# Mutating a helical minibinder against a DUF3168 domain-containing protein

The target, a DUF3168 domain-containing protein or one domain of it: MRDHESALQQALIAHLRADSAIRALLGEPARVWDQAPRDVDWPWLAVGRSESRPVAADGCGVEHTLSLRCASLFSGTEEARAVLAAVRAALHEATLEADGVRTVSIRAIYADVFRSNDQKRIWGVVRVRAVTEEI

The starting 71-residue minibinder: SREQMLREFRKIMGLLKQLIRMAENGITEGFMRILVRAEVWLDDYEDKYGVDPELSAEYEKLMEAIRKANQ

A model of the two together, with the target as the first chain:
Amino acid sequence: MRDHESALQQALIAHLRADSAIRALLGEPARVWDQAPRDVDWPWLAVGRSESRPVAADGCGVEHTLSLRCASLFSGTEEARAVLAAVRAALHEATLEADGVRTVSIRAIYADVFRSNDQKRIWGVVRVRAVTEEI
Amino acid sequence: SREQMLREFRKIMGLLKQLIRMAENGITEGFMRILVRAEVWLDDYEDKYGVDPELSAEYEKLMEAIRKANQ
Repeated sequence: MRDHESALQQALIAHLRADSAIRALLGEPARVWDQAPRDVDWPWLAVGRSESRPVAADGCGVEHTLSLRCASLFSGTEEARAVLAAVRAALHEATLEADGVRTVSIRAIYADVFRSNDQKRIWGVVRVRAVTEEI
Repeated sequence: SREQMLREFRKIMGLLKQLIRMAENGITEGFMRILVRAEVWLDDYEDKYGVDPELSAEYEKLMEAIRKANQ
């Protein structure tokens, strides 16, 4: 059985890094991480927490729920909002694959932008639902 | 600082426990907003201070509570 979680994460990061709108906002190479480095430049995007479970109907499918987290130091929300919009656009009708695993579906199901409690940064989050299958 | 770390620890732990109670009483409107923000706070904590086993254990309890609520 393939590692669907690792394959999805790899494919998602590669897909977002290749997107032109993402690169315009997050630099070259695009600052998209599984875990952001301590000294990373801003803004950046990272894969956050994930949960997965097998789907019973077809035997080889996995359903995932995960978050993509955006960090911004801009004085207002427009930078984070632009990053989230680019992420949602990049995921629209996307088919992702890596390591013998592909997405059956992937979609943004929730998004939020909010200021940190200390008011020093802006967080953005897109929550994503995906179903993967073995090729 | 250590004091800031402990303050953040307590805030995150409180949010996780609140979310667990909400899931056990039935997931309602507004749950997703609180959940997503708590997850961002936890991720930020781990970026700054590393993984804390108590917060991680509580997060796993939350995930289990959500799974049970969705059954």

The site is a sheet face with an adjoining loop. Target Tyr110, Phe114, Trp123 and Val125 form a hydrophobic patch, bordered by target Arg49, Arg69, Asp112 and Arg127. The target loop carries Ser116, Asn117, Asp118 and Arg121. The binder lays helix 2 across the sheet, with Val36 and Val40 on the patch and acidic side chains facing the arginines, while helix 1 reaches the loop.

All structures and outcomes here are computed predictions, and none comes from an experiment. Each mutant is built on, and compared with, the best design so far, and its mutations carry forward only where I say so.

## The binder's N-terminus and helix 2

The mutant changing serine 1 to asparagine is classed as neutral for predicted affinity. Neither side chain holds a steady contact with the target, which probably explains why this polar swap at the binder's tip goes unnoticed. The starting design stays.

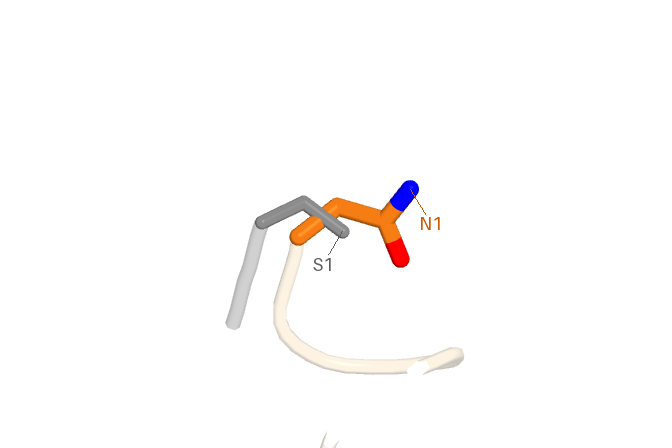
Serine 1 to asparagine, with the old side chain gray and the new one orange; target residues, blue in close-ups, are too distant to appear. Here and below, any dashes link polar atoms that lie close in one sampled model; a bond that most other predictions lack is treated as absent in the text.

Per the model, binding moves sharply downward after arginine 37 to methionine and aspartate 44 to glutamine. In helix 2, Arg37 pairs with target Asp112 and rests on target Phe114, while Asp44 pairs with target Arg121 and rests on target Trp123. Neutral replacements cannot form these salt bridges. That is a plausible cause, but the mutant cannot be placed reliably, so its contacts are unknown.

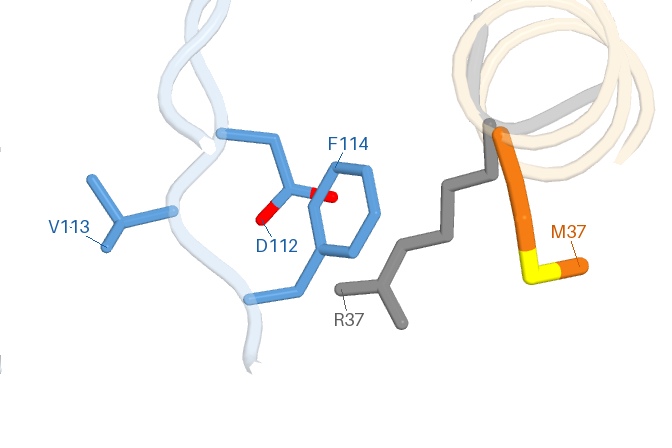
Arginine 37 to methionine, overlaid on the earlier design's pose, with target Asp112, Val113 and Phe114.

Our model estimates that valine 36 to isoleucine, leucine 42 to valine and arginine 67 to alanine together diminish binding. Binder Ile36 keeps target Tyr110 and Val125 and adds target Arg127, but binder Met32 loses its hold on that tyrosine and arginine. The shorter Val42 only grazes target Arg49, and Ala67 in helix 3 gives up a salt bridge to target Glu51. Any of these could contribute.

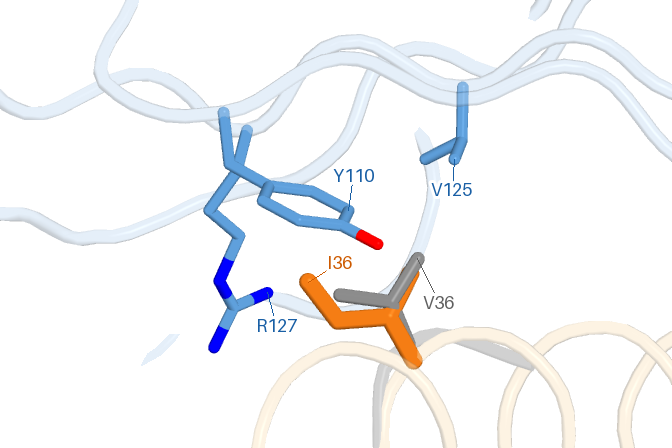
Valine 36 to isoleucine, with target Tyr110, Val125 and Arg127.

## The target loop and the charged rim

For this target, lysine 11 to asparagine with arginine 33 to lysine is predicted to be favorable. Asn11 in helix 1 preserves the hydrogen bond to target Asn117. In helix 2, Arg33 only skims target Tyr110 and Asp112, whereas Lys33 takes over the salt bridge to that aspartate from binder Arg37. Binder Glu8 also gains a backbone hydrogen bond with target Asn117, and binder Val36 reaches target Phe114. The credit cannot be divided, and both mutations carry forward.

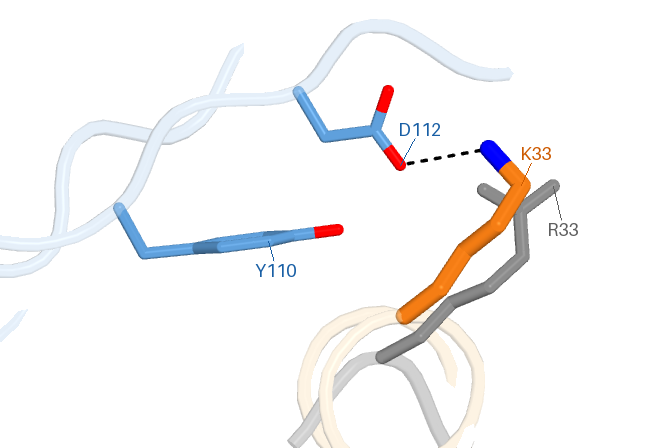
Arginine 33 to lysine, with target Tyr110 and Asp112.

The short version for glutamate 8 to arginine, glutamate 39 to glutamine and leucine 42 to aspartate: much worse predicted binding. Beforehand, binder Glu8 holds target Asn117, Glu39 pairs with target Arg127, and both Glu39 and Leu42 lie against target Arg49. The mutant reverses one charge, removes another and makes a hydrophobic position acidic. With no trustworthy placement, the damage cannot be traced further.

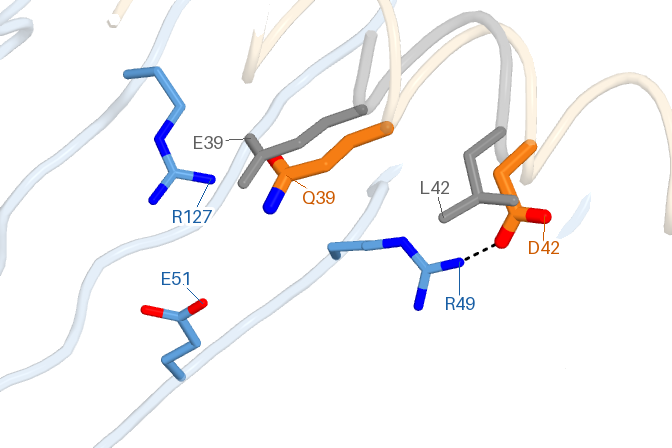
Glutamate 39 to glutamine and leucine 42 to aspartate, with target Arg49, Glu51 and Arg127.

## The hydrophobic patch

Here is the call for valine 40 to isoleucine: predicted binding is down. Binder Val40 nestles among target Arg69, Phe114, Trp123 and Val125. Isoleucine keeps the hydrophobic partners but loses the arginine, and binder Glu8 lets go of the target loop. My inference is that even one extra carbon here changes how the binder sits.

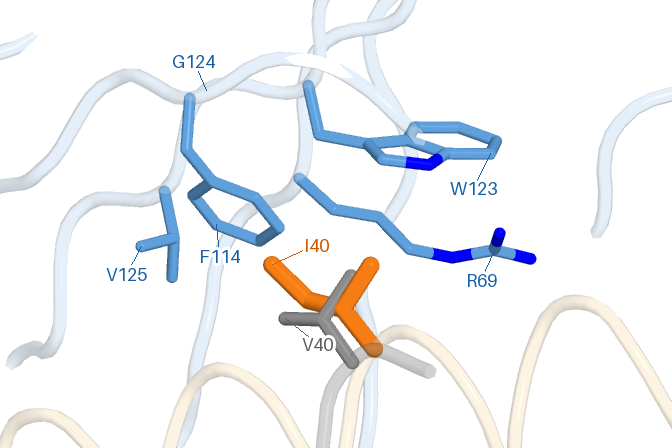
Valine 40 to isoleucine, with target Arg69, Phe114, Trp123 and Val125.

The mutant combining asparagine 11 to lysine, valine 40 to phenylalanine and tryptophan 41 to tyrosine is predicted to be affinity-reducing. Binder Lys11 still hydrogen-bonds to target Asn117, but Phe40 loses target Val125. Binder Trp41 hydrogen-bonds to the backbone of target Arg115 and lies along target Ser116 and Asn117, whereas Tyr41 contacts only target Phe114. Binder Glu8 disengages too, so a poorer fit to the loop may be responsible.

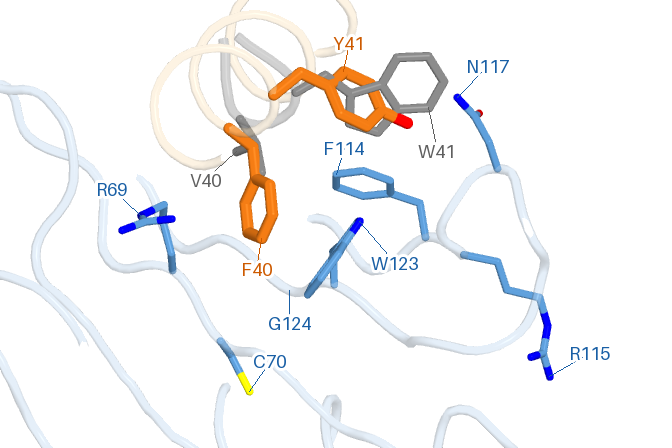
Valine 40 to phenylalanine and tryptophan 41 to tyrosine, with target Arg69, Phe114, Arg115, Asn117 and Trp123.

Modelled binding moves downward after asparagine 11 to lysine and valine 36 to threonine. Binder Lys11 touches target Asn117 without the hydrogen bond. Thr36, similar to valine in shape but more polar, keeps target Tyr110 and Val125 and trades target Phe114 for Arg127. Either mutation could account for the drop.

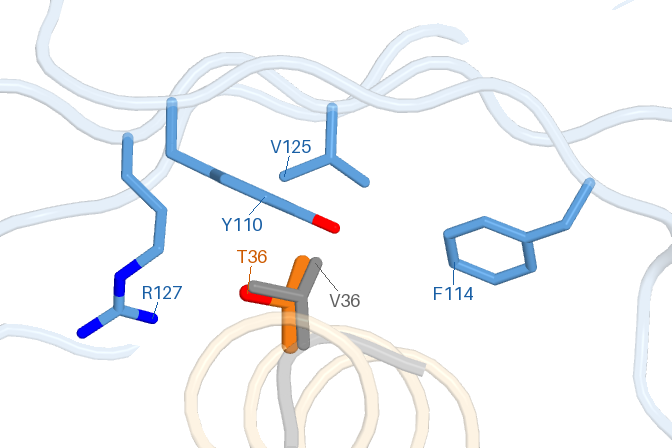
Valine 36 to threonine, with target Tyr110, Phe114, Val125 and Arg127.

## The flanks, from the target loop to Arg49 and Glu51

The model estimates that aspartate 44 to methionine with tyrosine 59 to aspartate greatly diminishes binding. In the best design so far, Asp44 sits against target Trp123, and Tyr59 in helix 3 against target Arg49. Methionine beside tryptophan and aspartate beside arginine both sound reasonable, yet no dependable arrangement of the complex emerges, so new contacts cannot explain the result.

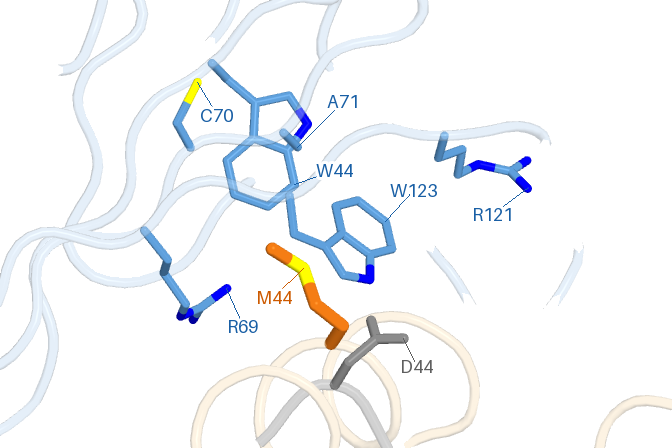
Aspartate 44 to methionine, with target Trp44, Arg69, Arg121 and Trp123.

Glutamate 8 to leucine with tyrosine 59 to methionine is computed to be strongly unfavorable. Binder Leu8 loses the contact with target Asn117, and Met59 only brushes target Arg49, where the flat tyrosine ring had rested. Binder Lys33 also loses its salt bridge and Trp41 its backbone hydrogen bond, suggesting that changes on the flanking helices can disturb helix 2.

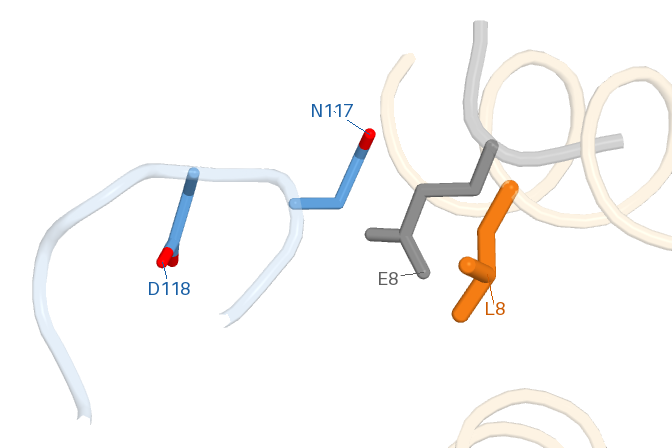
Glutamate 8 to leucine, with target Asn117 and Asp118.

In short, for glutamate 8 to arginine, glutamate 39 to aspartate and leucine 42 to isoleucine, worse binding is expected. Binder Asp39 keeps the salt bridge to target Arg127 and exchanges contact with target Arg49 for a hydrogen bond to target Ser67. Ile42 stays against target Arg49. The trouble may lie at the loop: binder Arg8 finds no lasting partner, not even the acidic target Asp118, and binder Asn11 and Trp41 lose their hydrogen bonds.

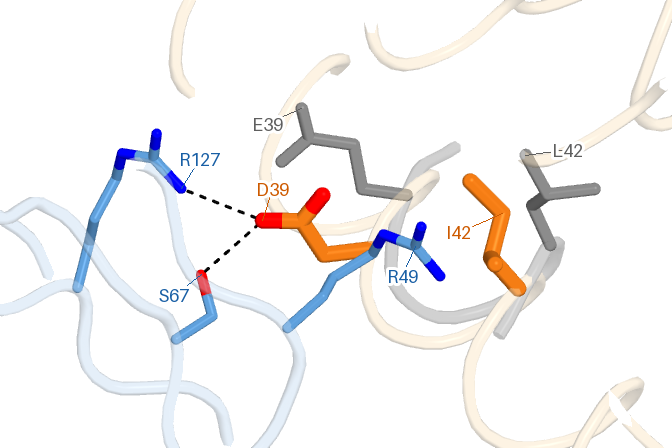
Glutamate 39 to aspartate and leucine 42 to isoleucine, with target Arg49, Ser67 and Arg127.

The call for methionine 63 to lysine: predicted binding is up. Met63 in helix 3 has no stable target contact, while lysine just reaches target Glu51. Attraction between opposite charges may help, though so faint a contact is an incomplete explanation. Lys63 joins the best design so far.

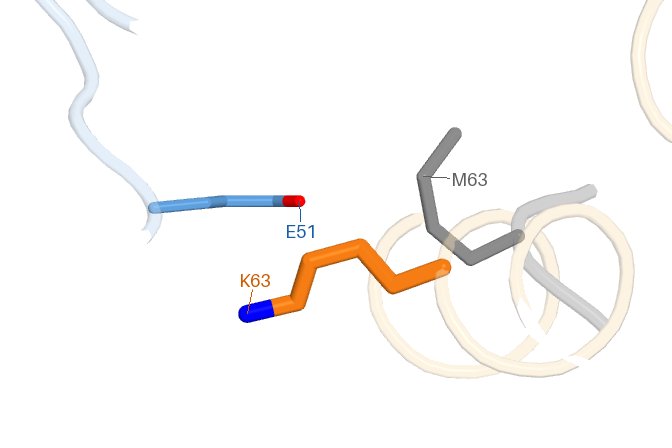
Methionine 63 to lysine, with target Glu51.

## Helix 2 along the sheet

The mutant with valine 40 to tyrosine and tyrosine 59 to isoleucine is classed by the model as affinity-reducing. Binder Tyr40 touches the same target residues as valine, but Ile59 leaves target Arg49, and binder Glu39 and Asp43 no longer press against that arginine either. Both added bulk at the center and the missing ring on the flank are plausible causes.

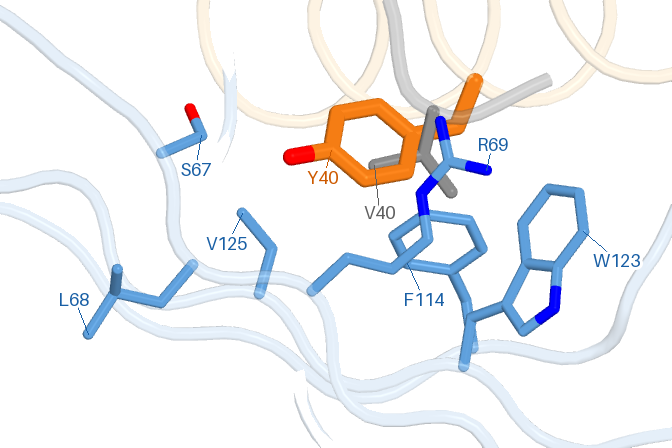
Valine 40 to tyrosine, with target Arg69, Phe114, Trp123 and Val125.

Per the model, binding moves upward after glutamate 29 to aspartate, valine 36 to threonine and aspartate 47 to glutamate. Binder Thr36 retains target Tyr110, Phe114 and Val125 and adds a hydrogen bond to target Arg127, fitting for a side chain with both a methyl and a hydroxyl. Glu47 maintains the salt bridge to target Arg69, binder loop residue 29 stays out of contact, and binder Glu46 loses its bridge to target Arg49.

All three mutations carry forward. Threonine made no such hydrogen bond in the earlier mutant with Lys11, so context seems to matter, and it cannot take sole credit.

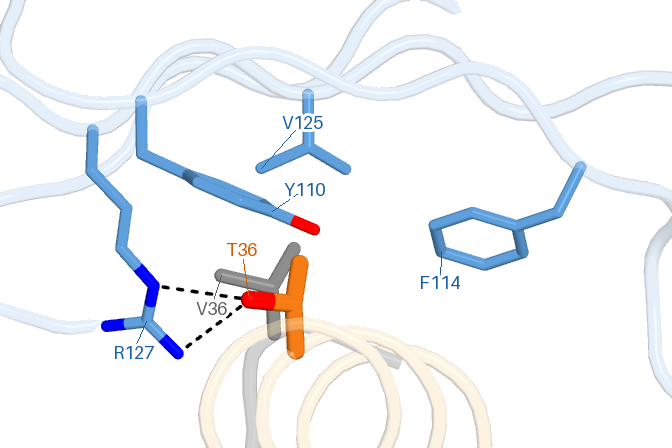
Valine 36 to threonine, beside target Tyr110, Phe114, Val125 and Arg127.

## Around target Asn117, Asp118 and Asp112

Our model estimates that glutamate 8 to glutamine greatly diminishes binding. Binder Gln8 keeps the backbone hydrogen bond and contact with target Asn117 but no longer lies against target Asp118. Removing a negative charge beside an aspartate would ordinarily relieve repulsion, so the contacts do not explain a loss this large.

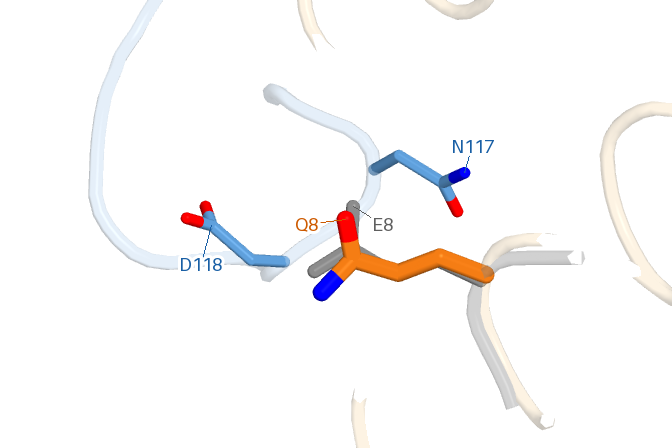
Glutamate 8 to glutamine, with target Asn117 and Asp118.

Asparagine 11 to lysine, aspartate 29 to glutamate and lysine 33 to arginine together are predicted to be very unfavorable. All restore starting residues. Binder Lys11 scarcely reaches target Asn117, Arg33 fails to keep the salt bridge to target Asp112, and residue 29 remains uninvolved. Binder Arg37 picks up that aspartate again, apparently without compensating. Lysine and arginine share a charge, but their different shapes may matter here.

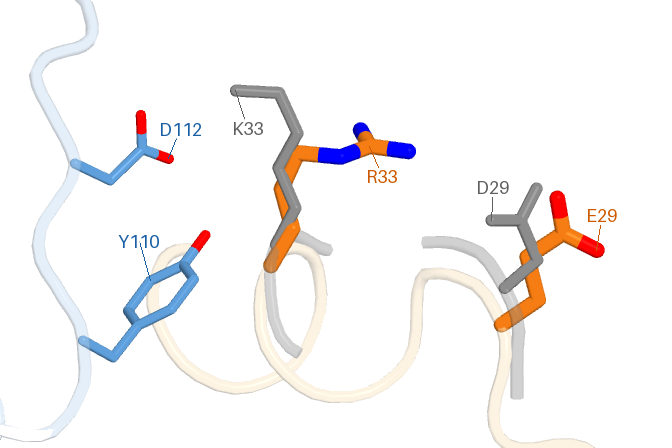
Lysine 33 to arginine and aspartate 29 to glutamate, with target Tyr110 and Asp112.

The short version for glutamate 8 to asparagine with threonine 36 to tyrosine: far weaker modelled binding. Binder Asn8 falls away from the target loop, and Asn11 loses its hydrogen bond there. Tyr36 gives up target Phe114 and the hydrogen bond to target Arg127. Binder Met32 also leaves target Tyr110 and Arg127, as in the Ile36 mutant, which suggests that larger residues at 36 displace it.

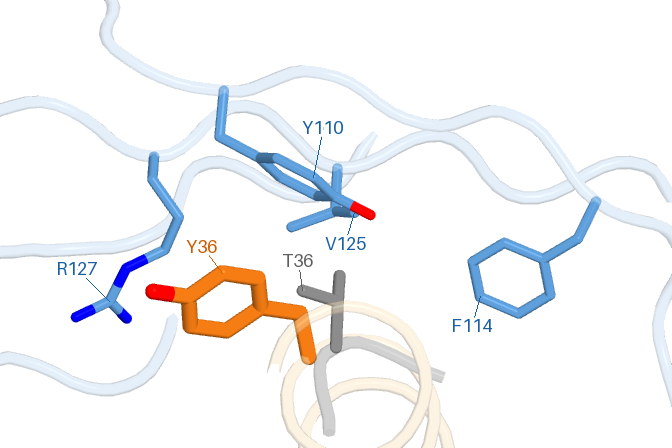
Threonine 36 to tyrosine, with target Tyr110, Phe114, Val125 and Arg127.

Here is the call for glutamate 8 to glutamine with lysine 33 to glutamine: computed binding is far down. This time binder Gln8 has no persistent target contact, and neutral Gln33 cannot form the salt bridge to target Asp112. Since the mutation at 8 causes a large drop alone, the cost of losing Lys33 is unclear.

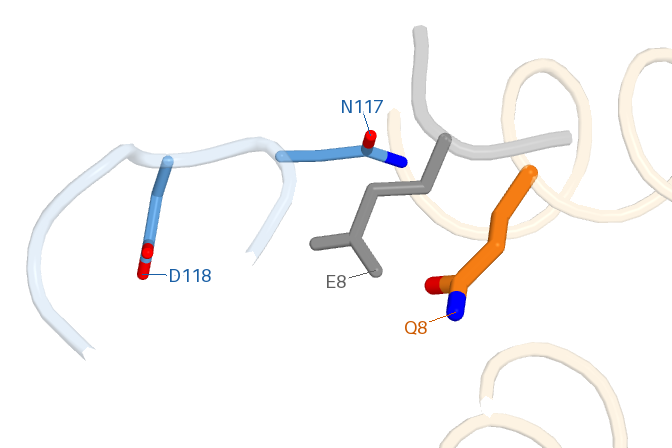
Glutamate 8 to glutamine, beside target Asn117 and Asp118.

The mutant pairing glutamate 8 to glutamine with aspartate 44 to glutamate is predicted to be affinity-reducing. Binder Gln8 stays on the loop. The longer Glu44 adds hydrogen bonds to target Trp123 and the backbone of target Asn117 and Asp118, while binder Thr36 loses its bond to target Arg127. The drop is milder than with Gln8 alone, so Glu44 may partly compensate, but it is untested by itself.

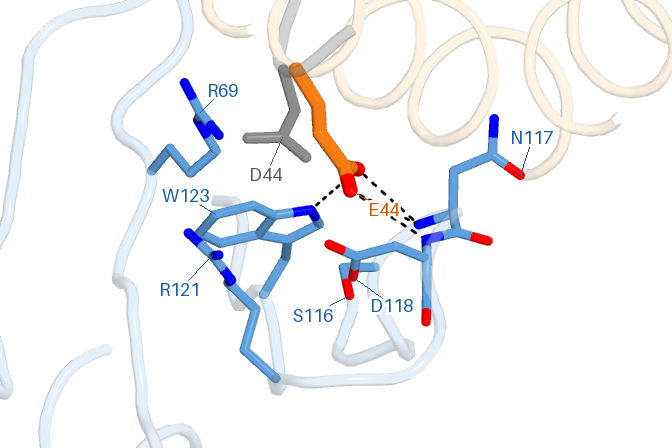
Aspartate 44 to glutamate, with target Ser116, Asn117, Asp118 and Trp123.

## The whole interface

The best design overall carries Asn11, Asp29, Lys33, Thr36, Glu47 and Lys63. It is predicted to bind far better than the start, with a confidently modelled interface.

Its sequence: SREQMLREFRNIMGLLKQLIRMAENGITDGFMKILTRAEVWLDDYEEKYGVDPELSAEYEKLKEAIRKANQ

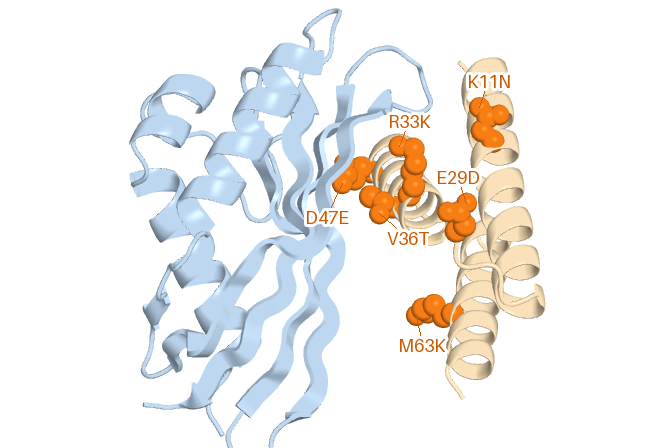
The final complex, target pale blue and binder pale orange, with side chains that differ from the start as orange spheres.

On the hydrophobic patch, the predictions favor compact binder side chains: valine at 40 and, in the final context, threonine at 36, with Met32 and Arg37 covering target Tyr110 and Phe114. At the target loop they favor binder Glu8, Asn11 and Trp41, all making hydrogen bonds, plus an acid at 44 beside target Trp123.

Around the rim they favor complementary charges. Binder Glu39, Asp43 and Glu47 meet target Arg127, Arg49 and Arg69, respectively, while binder Lys33, Lys48 and, loosely, Lys63 face target Asp112, Asp118 and Glu51. Binder Tyr59 supplies a ring against target Arg49.

The predictions argue against enlarging binder residue 40 or replacing Glu8, despite its acidic neighbor, and single mutations support both warnings. They also disfavor bulk at 36, lysine at 11, a neutral residue at 44 and losing Tyr59, though that evidence comes only from combined mutations.